# A nanobody against a Terrabacteria nitroreductase

Target, a nitroreductase from the Terrabacteria group: MTTPDQATQERLRQFFKKYLNRFMLLMWRLGFGSYLNRPELSGRIMVLTHTGRKTGLRRQTPVNFAIVEGDVYCVAGFGGISDWYRNILADPQVEVWLPEGWWAGIAENISDNPQRIHIIRQVMIASGFAARLAGIDPLRISAEQLAKVSASYPLIHIRRLEARTGLGGPGDLAWVWPWTTAILVILLLFRPRSRRSQ

Starting nanobody, numbered sequentially: EVQLVESGGGLVQPGGSLRLSCAASGGTSSYLAMGWFRQAPGKEREFVAAIFRRTGRTAYADSVKGRFTISADNSKNTAYLQMNSLKPEDTAVYYCAKLTEGLDYDWGQGTLVTVSS

Structure prediction before any mutation:
């Protein structure tokens, strides 16, 4: 049974996750997506676009991912069912913002992949500290134990379709940085000179 | 057991057209999308087109966009692929696929399309 402290901690975690997601999305739009992909810290992160199953509205969620043999994989939640996973079960049409670009895609569950455990390990390695916060050391856990603890985790393949470009994508606000840099250089080059004193 | 049966393949000249059909048999009606993949000799199976049941939206591979059109007739549980302006590089075995509620594919047997003069 979950104690009151655990229920309160879960609600606080969901609150911070919501605001962290908004911050991460802004960073991706500003062009920091590929620069902030650090496996040893926040891990490899893509932005998954999915459709709200109740509202029909576009949703975007940062999700840890790995590329294995050219294919994009992610794992649904650690210990719980994620809203993005429920949404793709209702509508598997997705988009992904990867460090390399922006793609339309189809979400696929690989229910009979003989490499399932290997792929899950790679996603958890790519999660940075997230797996360890969930109590899993992906570098040390045995394949047998990983199969046991991950038995309920859906492994999702994102089949990339057409590449996307233009407004509403990753880095669509990155234009601010060349202008900010140019202004700073101008200010540094044309700053008032100290008067020479005696 | 659900079986997907493709039809409409054959030999056609470059610039020609074919219409592929995919009918589901065996009584299941639940799916998230229907679509087509193709596999040319010596190549991996590649995505061609899909139509999503809930929204009716379509998706196409870049190589066929503008030339191929996917549609569905839900009353007949059938998906169609209209292939126009066919090129020799479209030669492949075309597989119908149904994306189930588990996000797994059910596959058809395949139908050969050959584009040659």
């Amino acid at each position: 049974m979950t104690t009151p402290d655990q229920a309160t901690q879960e609600r606080l975690r969901q609150f911070f996750k919501k605001y962290l997601n908004r911050f991460m999305l802004l960073m991706w739009r500003l062009g920091f997506g590929s620069y902030l992909n650090r496996p040893e810290l926040s891990g490899r992160i893509m932005v998954l676009t999915h459709t709200g199953r109740k509202t029909g509205l576009r949703r975007q969620t940062p999700v840890n991912f790995a590329i294995v043999e050219g294919d994009v994989y992610c794992v649904a939640g650690f210990g719980g069912i994620s809203d993005w996973y429920r949404n793709i079960l209702a509508d598997p049409q997705v988009e992904v913002w990867l460090p390399e670009g922006w793609w339309a895609g189809i979400a696929e569950n690989i229910s009979d992949n003989p490499q399932r455990i290997h792929i899950i390990r790679q996603v958890m390695i790519a999660s940075g500290f997230a797996a360890r916060l969930a109590g899993i050391d992906p570098l040390r856990i045995s394949a047998e134990q990983l199969a046991k603890v991950s038995a309920s985790y859906p492994l999702i393949h994102i089949r990339r379709l057409e590449a996307r470009t233009g407004l509403g994508g990753p880095g669509d606000l990155a234009w601010v940085w060349p202008w900010t840099t140019a202004i700073l250089v101008i200010l540094l080059l044309f700053r008032p000179r100290s008067r020479r004193s005696q | 057991e659900v079986q997907l049966v493709e039809s409409g393949g054959g030999l056609v000249q470059p610039g020609g057209s074919l219409r592929l059909s995919c009918a589901a048999s065996g009584g299941t009606s639940s799916y998230l999308a229907m679509g087509w993949f193709r596999q040319a000799p010596g190549k991996e199976r590649e995505f061609v087109a899909a139509i999503f049941r809930r929204t009716g939206r379509t998706a196409y591979a870049d190589s066929v966009k503008g030339r191929f059109t996917i549609s569905a007739d839900n009353s007949k549980n059938t998906a169609y692929l209209q292939m126009n302006s066919l090129k020799p590089e479209d030669t492949a075995v075309y597989y119908c696929a149904k994306l189930t509620e588990g996000l797994d594919y059910d596959w058809g047997q395949g139908t050969l399309v050959t584009v040659s003069s």

All structures and binding outcomes described here are computational predictions, not measurements.

## p.Tyr105Ala

Once p.Tyr105Ala is introduced, the predicted interaction with the target weakens. The binder's Tyr105, in CDR3, lies against target Glu108 and hydrogen-bonds to it. Alanine has neither the reach nor a polar group, which may explain why the variant cannot be placed reliably. The starting design remains the incumbent.

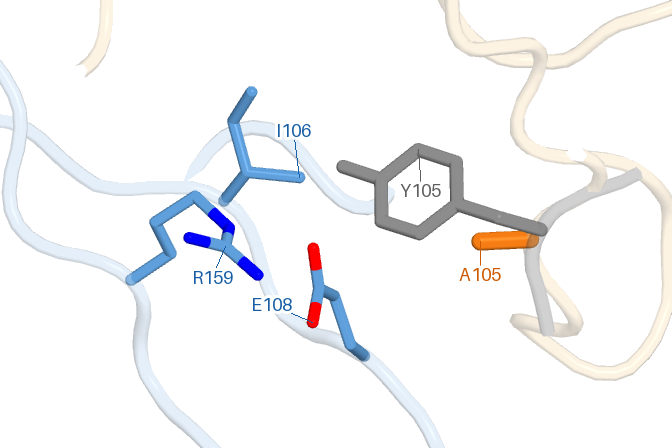
The p.Tyr105Ala edit near target Ile106, Glu108 and Arg159, with the old side chain gray, the new one orange and target residues blue. Only one of the repeated predictions is pictured each time, with dashes for its possible hydrogen bonds; the discussion ignores those that don't recur across predictions.

## p.Leu103Val

On the matter of p.Leu103Val, predicted binding suffers. The binder's CDR3 Leu103 nestles against target Ile88 and Leu89, in a helix, and Ala107, Glu108 and Asn109, in a strand, while hydrogen-bonding to Asn109 backbone to backbone. The variant's pose is uncertain; shorter valine probably cannot span both elements.

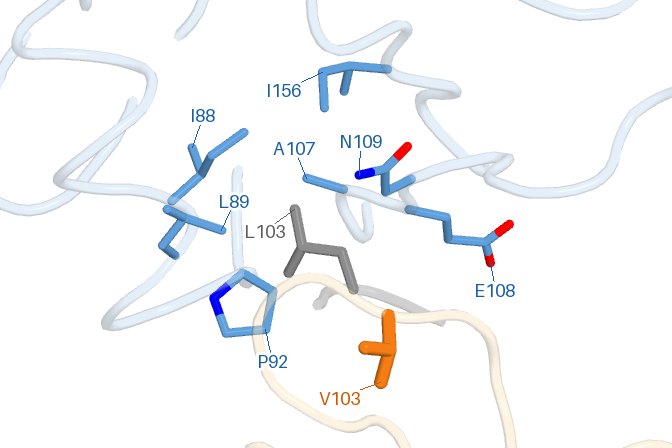
The p.Leu103Val edit, laid onto the incumbent's pose, near target Ile88, Leu89 and Asn109.

## p.Leu103Asn

Following p.Leu103Asn, the modelled complex is less stable and has no dependable pose. Asparagine approaches leucine in size, but its polar amide is likely a poor partner for target Ile88 and Leu89.

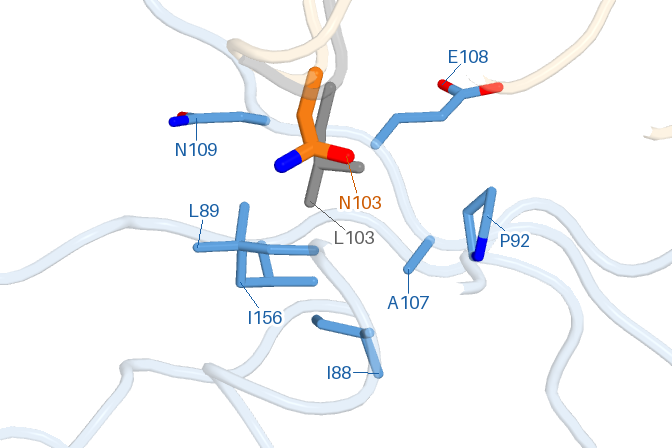
The p.Leu103Asn edit, laid onto the incumbent's pose, near target Ile88, Leu89 and Ala107.

## p.Tyr105Asn

Here p.Tyr105Asn is examined. Predicted binding is diminished by it, and the pose is unresolved. Asparagine can donate hydrogen bonds, but may be too short to meet target Glu108 as tyrosine does.

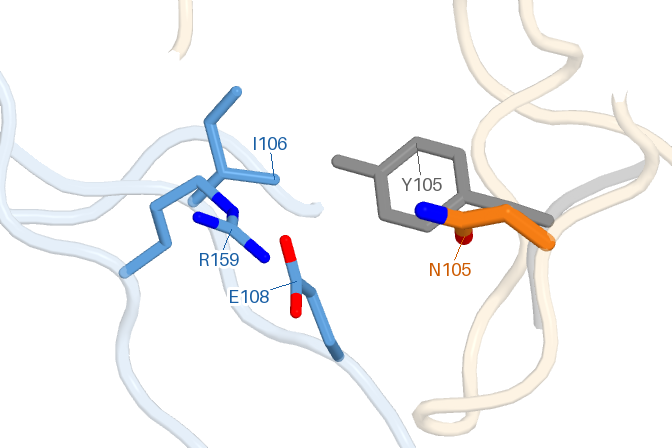
The p.Tyr105Asn edit, laid onto the incumbent's pose, near target Glu108 and Arg159.

## p.Arg54Glu

The p.Arg54Glu substitution reduces computed affinity for the target. The binder's CDR2 Arg54 only grazes target Ala90 and Asp91. No reliable pose emerges, but a carboxylate placed near Asp91 could be repelled.

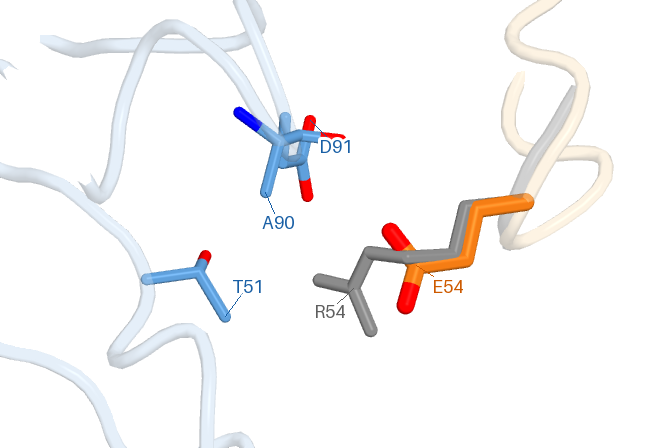
The p.Arg54Glu edit, laid onto the incumbent's pose, near target Ala90 and Asp91.

## p.Leu32Asp/p.Phe52Tyr/p.Leu99Gln/p.Gly102Ser

Once these edits are introduced, the predicted interaction weakens. The binder's Leu32 (CDR1), Phe52 (CDR2) and Leu99 (CDR3) surround target Pro92, with Phe52 also reaching Gln93 and Ile106. Binder Gly102 hydrogen-bonds through its backbone to target Asn109. Added polarity around the proline may be costly, but the pose is uncertain and no edit can be singled out.

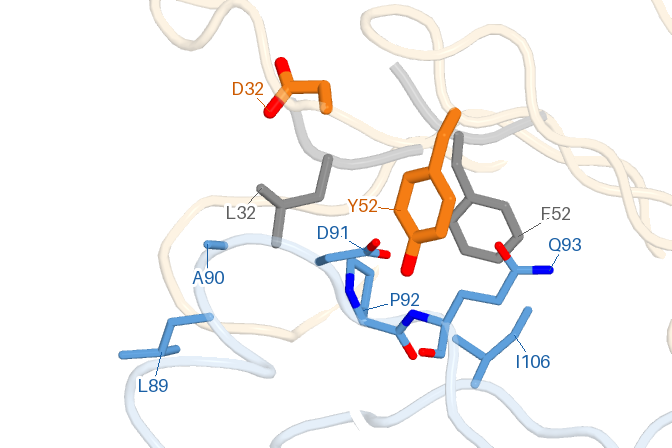
The p.Phe52Tyr and p.Leu32Asp edits, laid onto the incumbent's pose, near target Pro92, Gln93 and Ile106.

## p.Gly102Thr

On the matter of p.Gly102Thr, predicted binding improves, and this variant becomes the incumbent. Threonine keeps glycine's backbone hydrogen bond to target Asn109 and adds no contact that explains the gain. It may restrain CDR3 in a useful conformation.

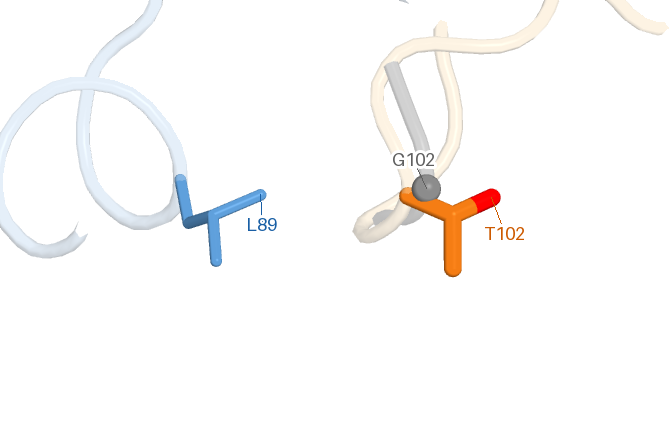
The p.Gly102Thr edit near target Leu89.

## p.Ala50Trp/p.Phe52Leu/p.Glu101Tyr/p.Leu103Tyr

Following these edits, the modelled complex is much less stable. In the incumbent, Ala50 (CDR2) skims target Ile106 and Glu101 (CDR3) skims target Leu89. Binder Phe52 and Leu103 both meet target Pro92, which Leu103 now touches in place of Ala107. The new aromatic rings may crowd the interface while position 52 loses its own, though these effects cannot be separated and the pose is unresolved.

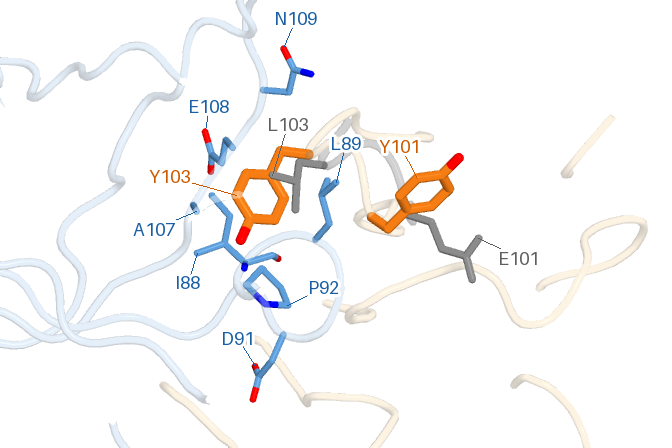
The p.Leu103Tyr and p.Glu101Tyr edits, laid onto the incumbent's pose, near target Ile88, Leu89 and Pro92.

## p.Leu32Lys/p.Ala50Gly/p.Arg54Lys/p.Leu103Met

Here p.Leu32Lys/p.Ala50Gly/p.Arg54Lys/p.Leu103Met is examined. Predicted binding is greatly diminished, with no trustworthy pose. The edits put a charge where Leu32 meets target Pro92, remove the methyl near target Ile106, and swap the branched Leu103 for a more flexible chain. They also replace Arg54, which in the incumbent hydrogen-bonds to the backbone of target Gly52. Any of these could contribute.

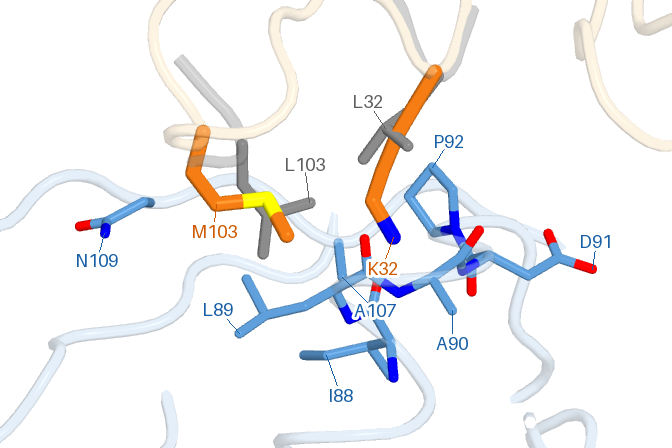
The p.Leu103Met and p.Leu32Lys edits, laid onto the incumbent's pose, near target Ile88, Leu89 and Pro92.

## p.Arg57His

The p.Arg57His substitution is roughly neutral with respect to predicted affinity. The binder's CDR2 Arg57 rests against target Gln93; histidine does likewise and adds a hydrogen bond to it. An extra bond need not bring a net gain, perhaps because its partners must first shed water. The incumbent keeps arginine.

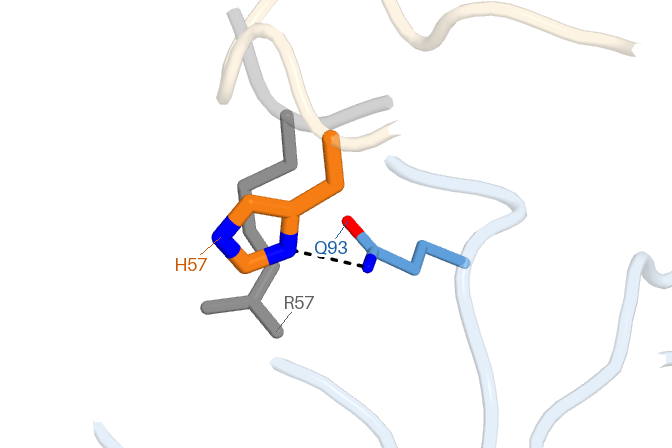
The p.Arg57His edit beside target Gln93.

## p.Leu99Tyr

Once p.Leu99Tyr is introduced, the predicted interaction weakens sharply. The binder's Leu99 sits against target Pro92, and the variant cannot be positioned with confidence. The larger ring may not fit among the present CDR3 side chains.

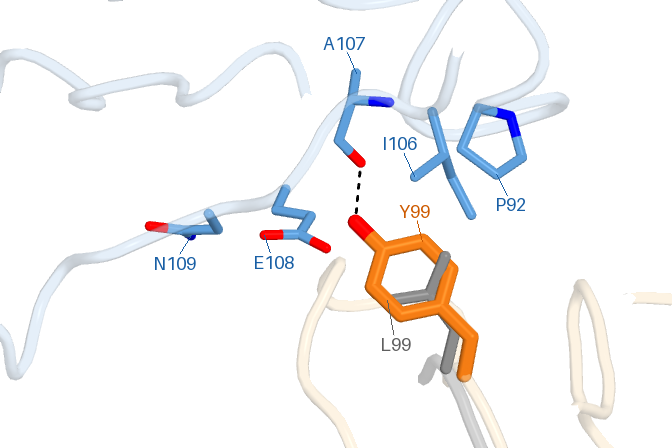
The p.Leu99Tyr edit near target Pro92, Ile106 and Glu108.

## p.Leu103Asp

On the matter of p.Leu103Asp, predicted binding suffers and the pose is uncertain. Burying a carboxylate against target Ile88, Leu89 and Pro92, close to the acidic Glu108, is probably unfavorable.

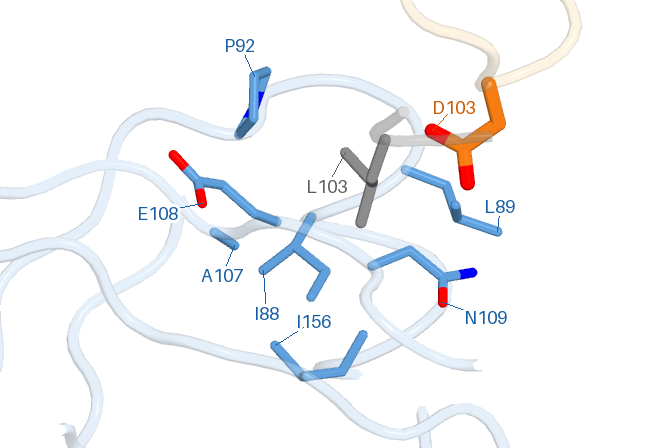
The p.Leu103Asp edit, laid onto the incumbent's pose, near target Ile88, Leu89 and Glu108.

## p.Phe52Leu/p.Arg54Tyr/p.Leu103Gln/p.Asp104Glu

Following these edits, the modelled complex is far less stable and lacks a reliable pose. The binder loses the Phe52 ring at target Pro92, the Arg54 group that bonds to target Gly52, and the nonpolar tip of Leu103. Its CDR3 Asp104, which only brushes target Asn109, lengthens but stays acidic. A cost at position 103 would fit earlier variants, but is not isolated here.

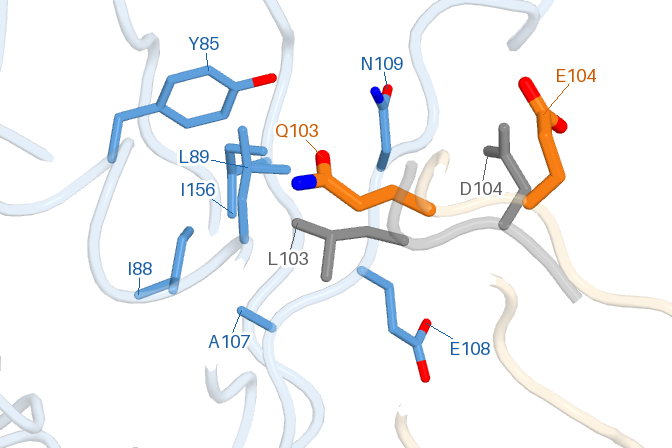
The p.Leu103Gln and p.Asp104Glu edits, laid onto the incumbent's pose, near target Ile88, Leu89 and Asn109.

## p.Tyr105Ala

Here p.Tyr105Ala is examined in the incumbent carrying Thr102. Predicted binding is greatly diminished, and the pose is again unresolved. Threonine at 102 apparently cannot make up for losing tyrosine's packing and hydrogen bond with target Glu108.

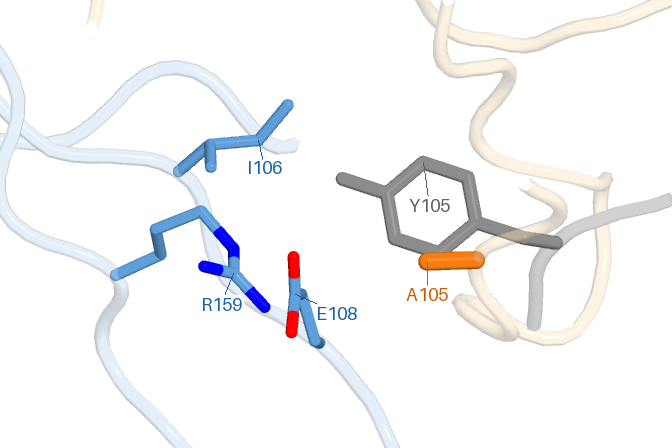
The p.Tyr105Ala edit near target Ile106, Glu108 and Arg159.

## p.Leu103Pro

The p.Leu103Pro substitution greatly reduces computed affinity, leaving no dependable pose. Proline lacks both leucine's reach and an amide hydrogen, so it may disrupt the packing as well as the backbone pairing with target Asn109.

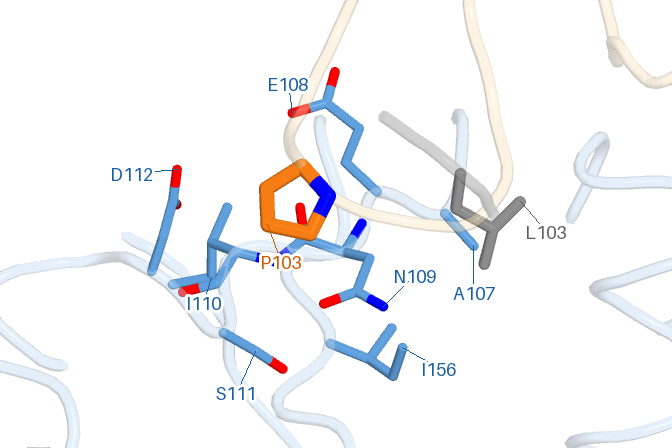
The p.Leu103Pro edit, laid onto the incumbent's pose, near target Ala107, Glu108 and Asn109.

## p.Leu99Tyr/p.Glu101Arg/p.Asp104Arg/p.Tyr105Arg

Once these edits are introduced, the predicted interaction strengthens greatly, and the variant becomes the incumbent with Thr102 retained. Where Leu99 met target Pro92, Tyr99 lies against target Ile106 and Glu108 and hydrogen-bonds to the latter. Binder Arg105 keeps the packing on Glu108 and replaces tyrosine's hydrogen bond with a salt bridge, although it comes near the like-charged target Arg159. Binder Arg104 leans on target Asn109 and forms a salt bridge with target Asp112, while Arg101, like the glutamate before it, hardly contacts target Leu89.

A more positive CDR3 plausibly suits this acidic stretch, but no single edit can be credited. The p.Leu99Tyr edit fares badly alone, so its effect depends on its neighbors; perhaps replacing Tyr105 frees room beside Glu108.

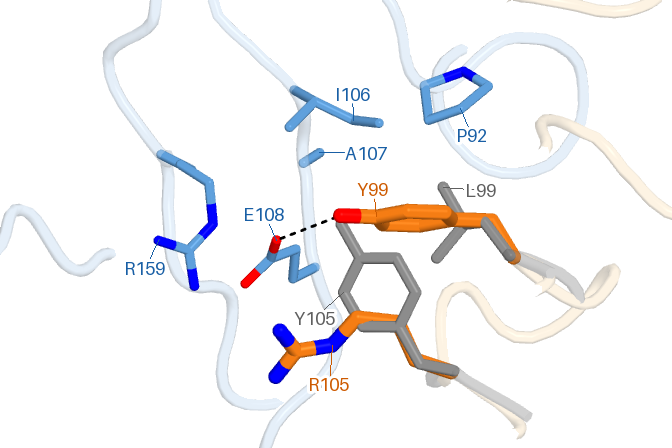
The p.Leu99Tyr and p.Tyr105Arg edits near target Ile106, Glu108 and Arg159.

## p.Ala33Gly

On the matter of p.Ala33Gly, predicted binding improves, and the edit is kept. Neither residue at this CDR1 position makes steady contact with the target, so the effect is presumably indirect. Binder Phe47, Arg54 and Thr55 gain packing on target Ile106, Ala90 and Asp91, respectively, while Leu32 leaves target Pro92 and Tyr99 leaves Ile106. Removing the methyl may let the loops settle differently.

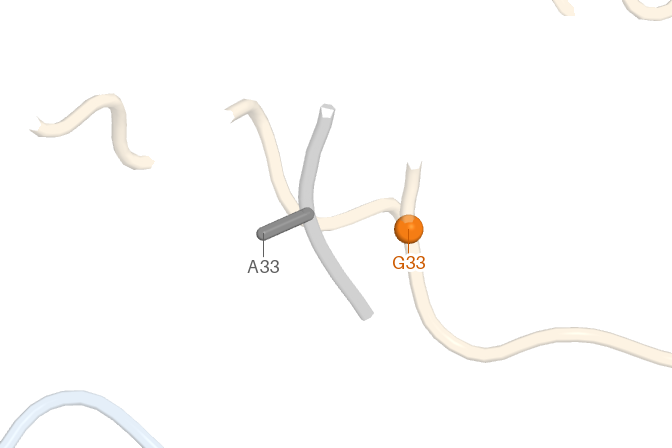
The p.Ala33Gly edit, with no target residue close enough to be drawn.

## The resulting design

The best design carries p.Ala33Gly/p.Leu99Tyr/p.Glu101Arg/p.Gly102Thr/p.Asp104Arg/p.Tyr105Arg. It is predicted to bind far better than the start, with a confidently modelled interface.

Its sequence: EVQLVESGGGLVQPGGSLRLSCAASGGTSSYLGMGWFRQAPGKEREFVAAIFRRTGRTAYADSVKGRFTISADNSKNTAYLQMNSLKPEDTAVYYCAKYTRTLRRDWGQGTLVTVSS

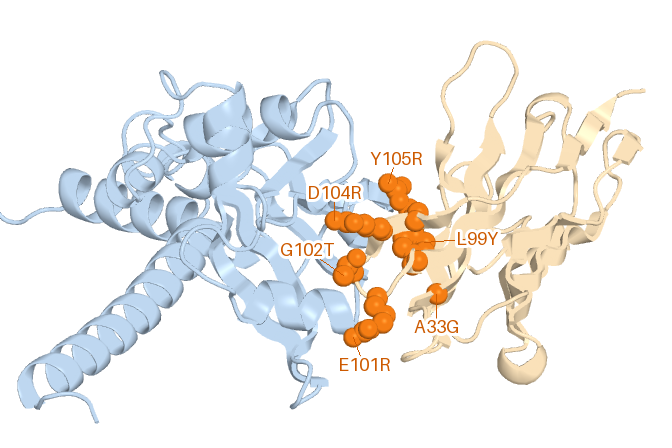
The whole final complex, with the target pale blue, the binder pale orange and side chains that differ from the start as orange spheres.

## What this target wants from a binder

The predictions favor leucine at binder position 103, packed among target Ile88, Leu89, Pro92 and Ala107 to Asn109, with the backbones of Leu103 and Thr102 bonded to Asn109. They also favor long hydrogen-bond donors facing target Glu108, supplied by Tyr99 and Arg105 together in an arginine-rich CDR3. The salt bridge from Arg104 to target Asp112 does not persist in the final model. Behind the contacts, glycine is preferred to alanine at binder position 33.

Aromatic side chains cover the neighboring surface: binder Phe52 meets target Pro92, Gln93 and Ile106, while framework Phe37 and Phe47 meet target Arg159. Binder Arg57 and Lys65 pair with target Asp91 and Glu162, respectively. Of these binder positions, only 57 is tested alone, and it also accepts histidine.

The predictions disfavor valine, proline, asparagine or aspartate at 103, short side chains at 105, glutamate at 54, and tyrosine at 99 without the accompanying CDR3 edits.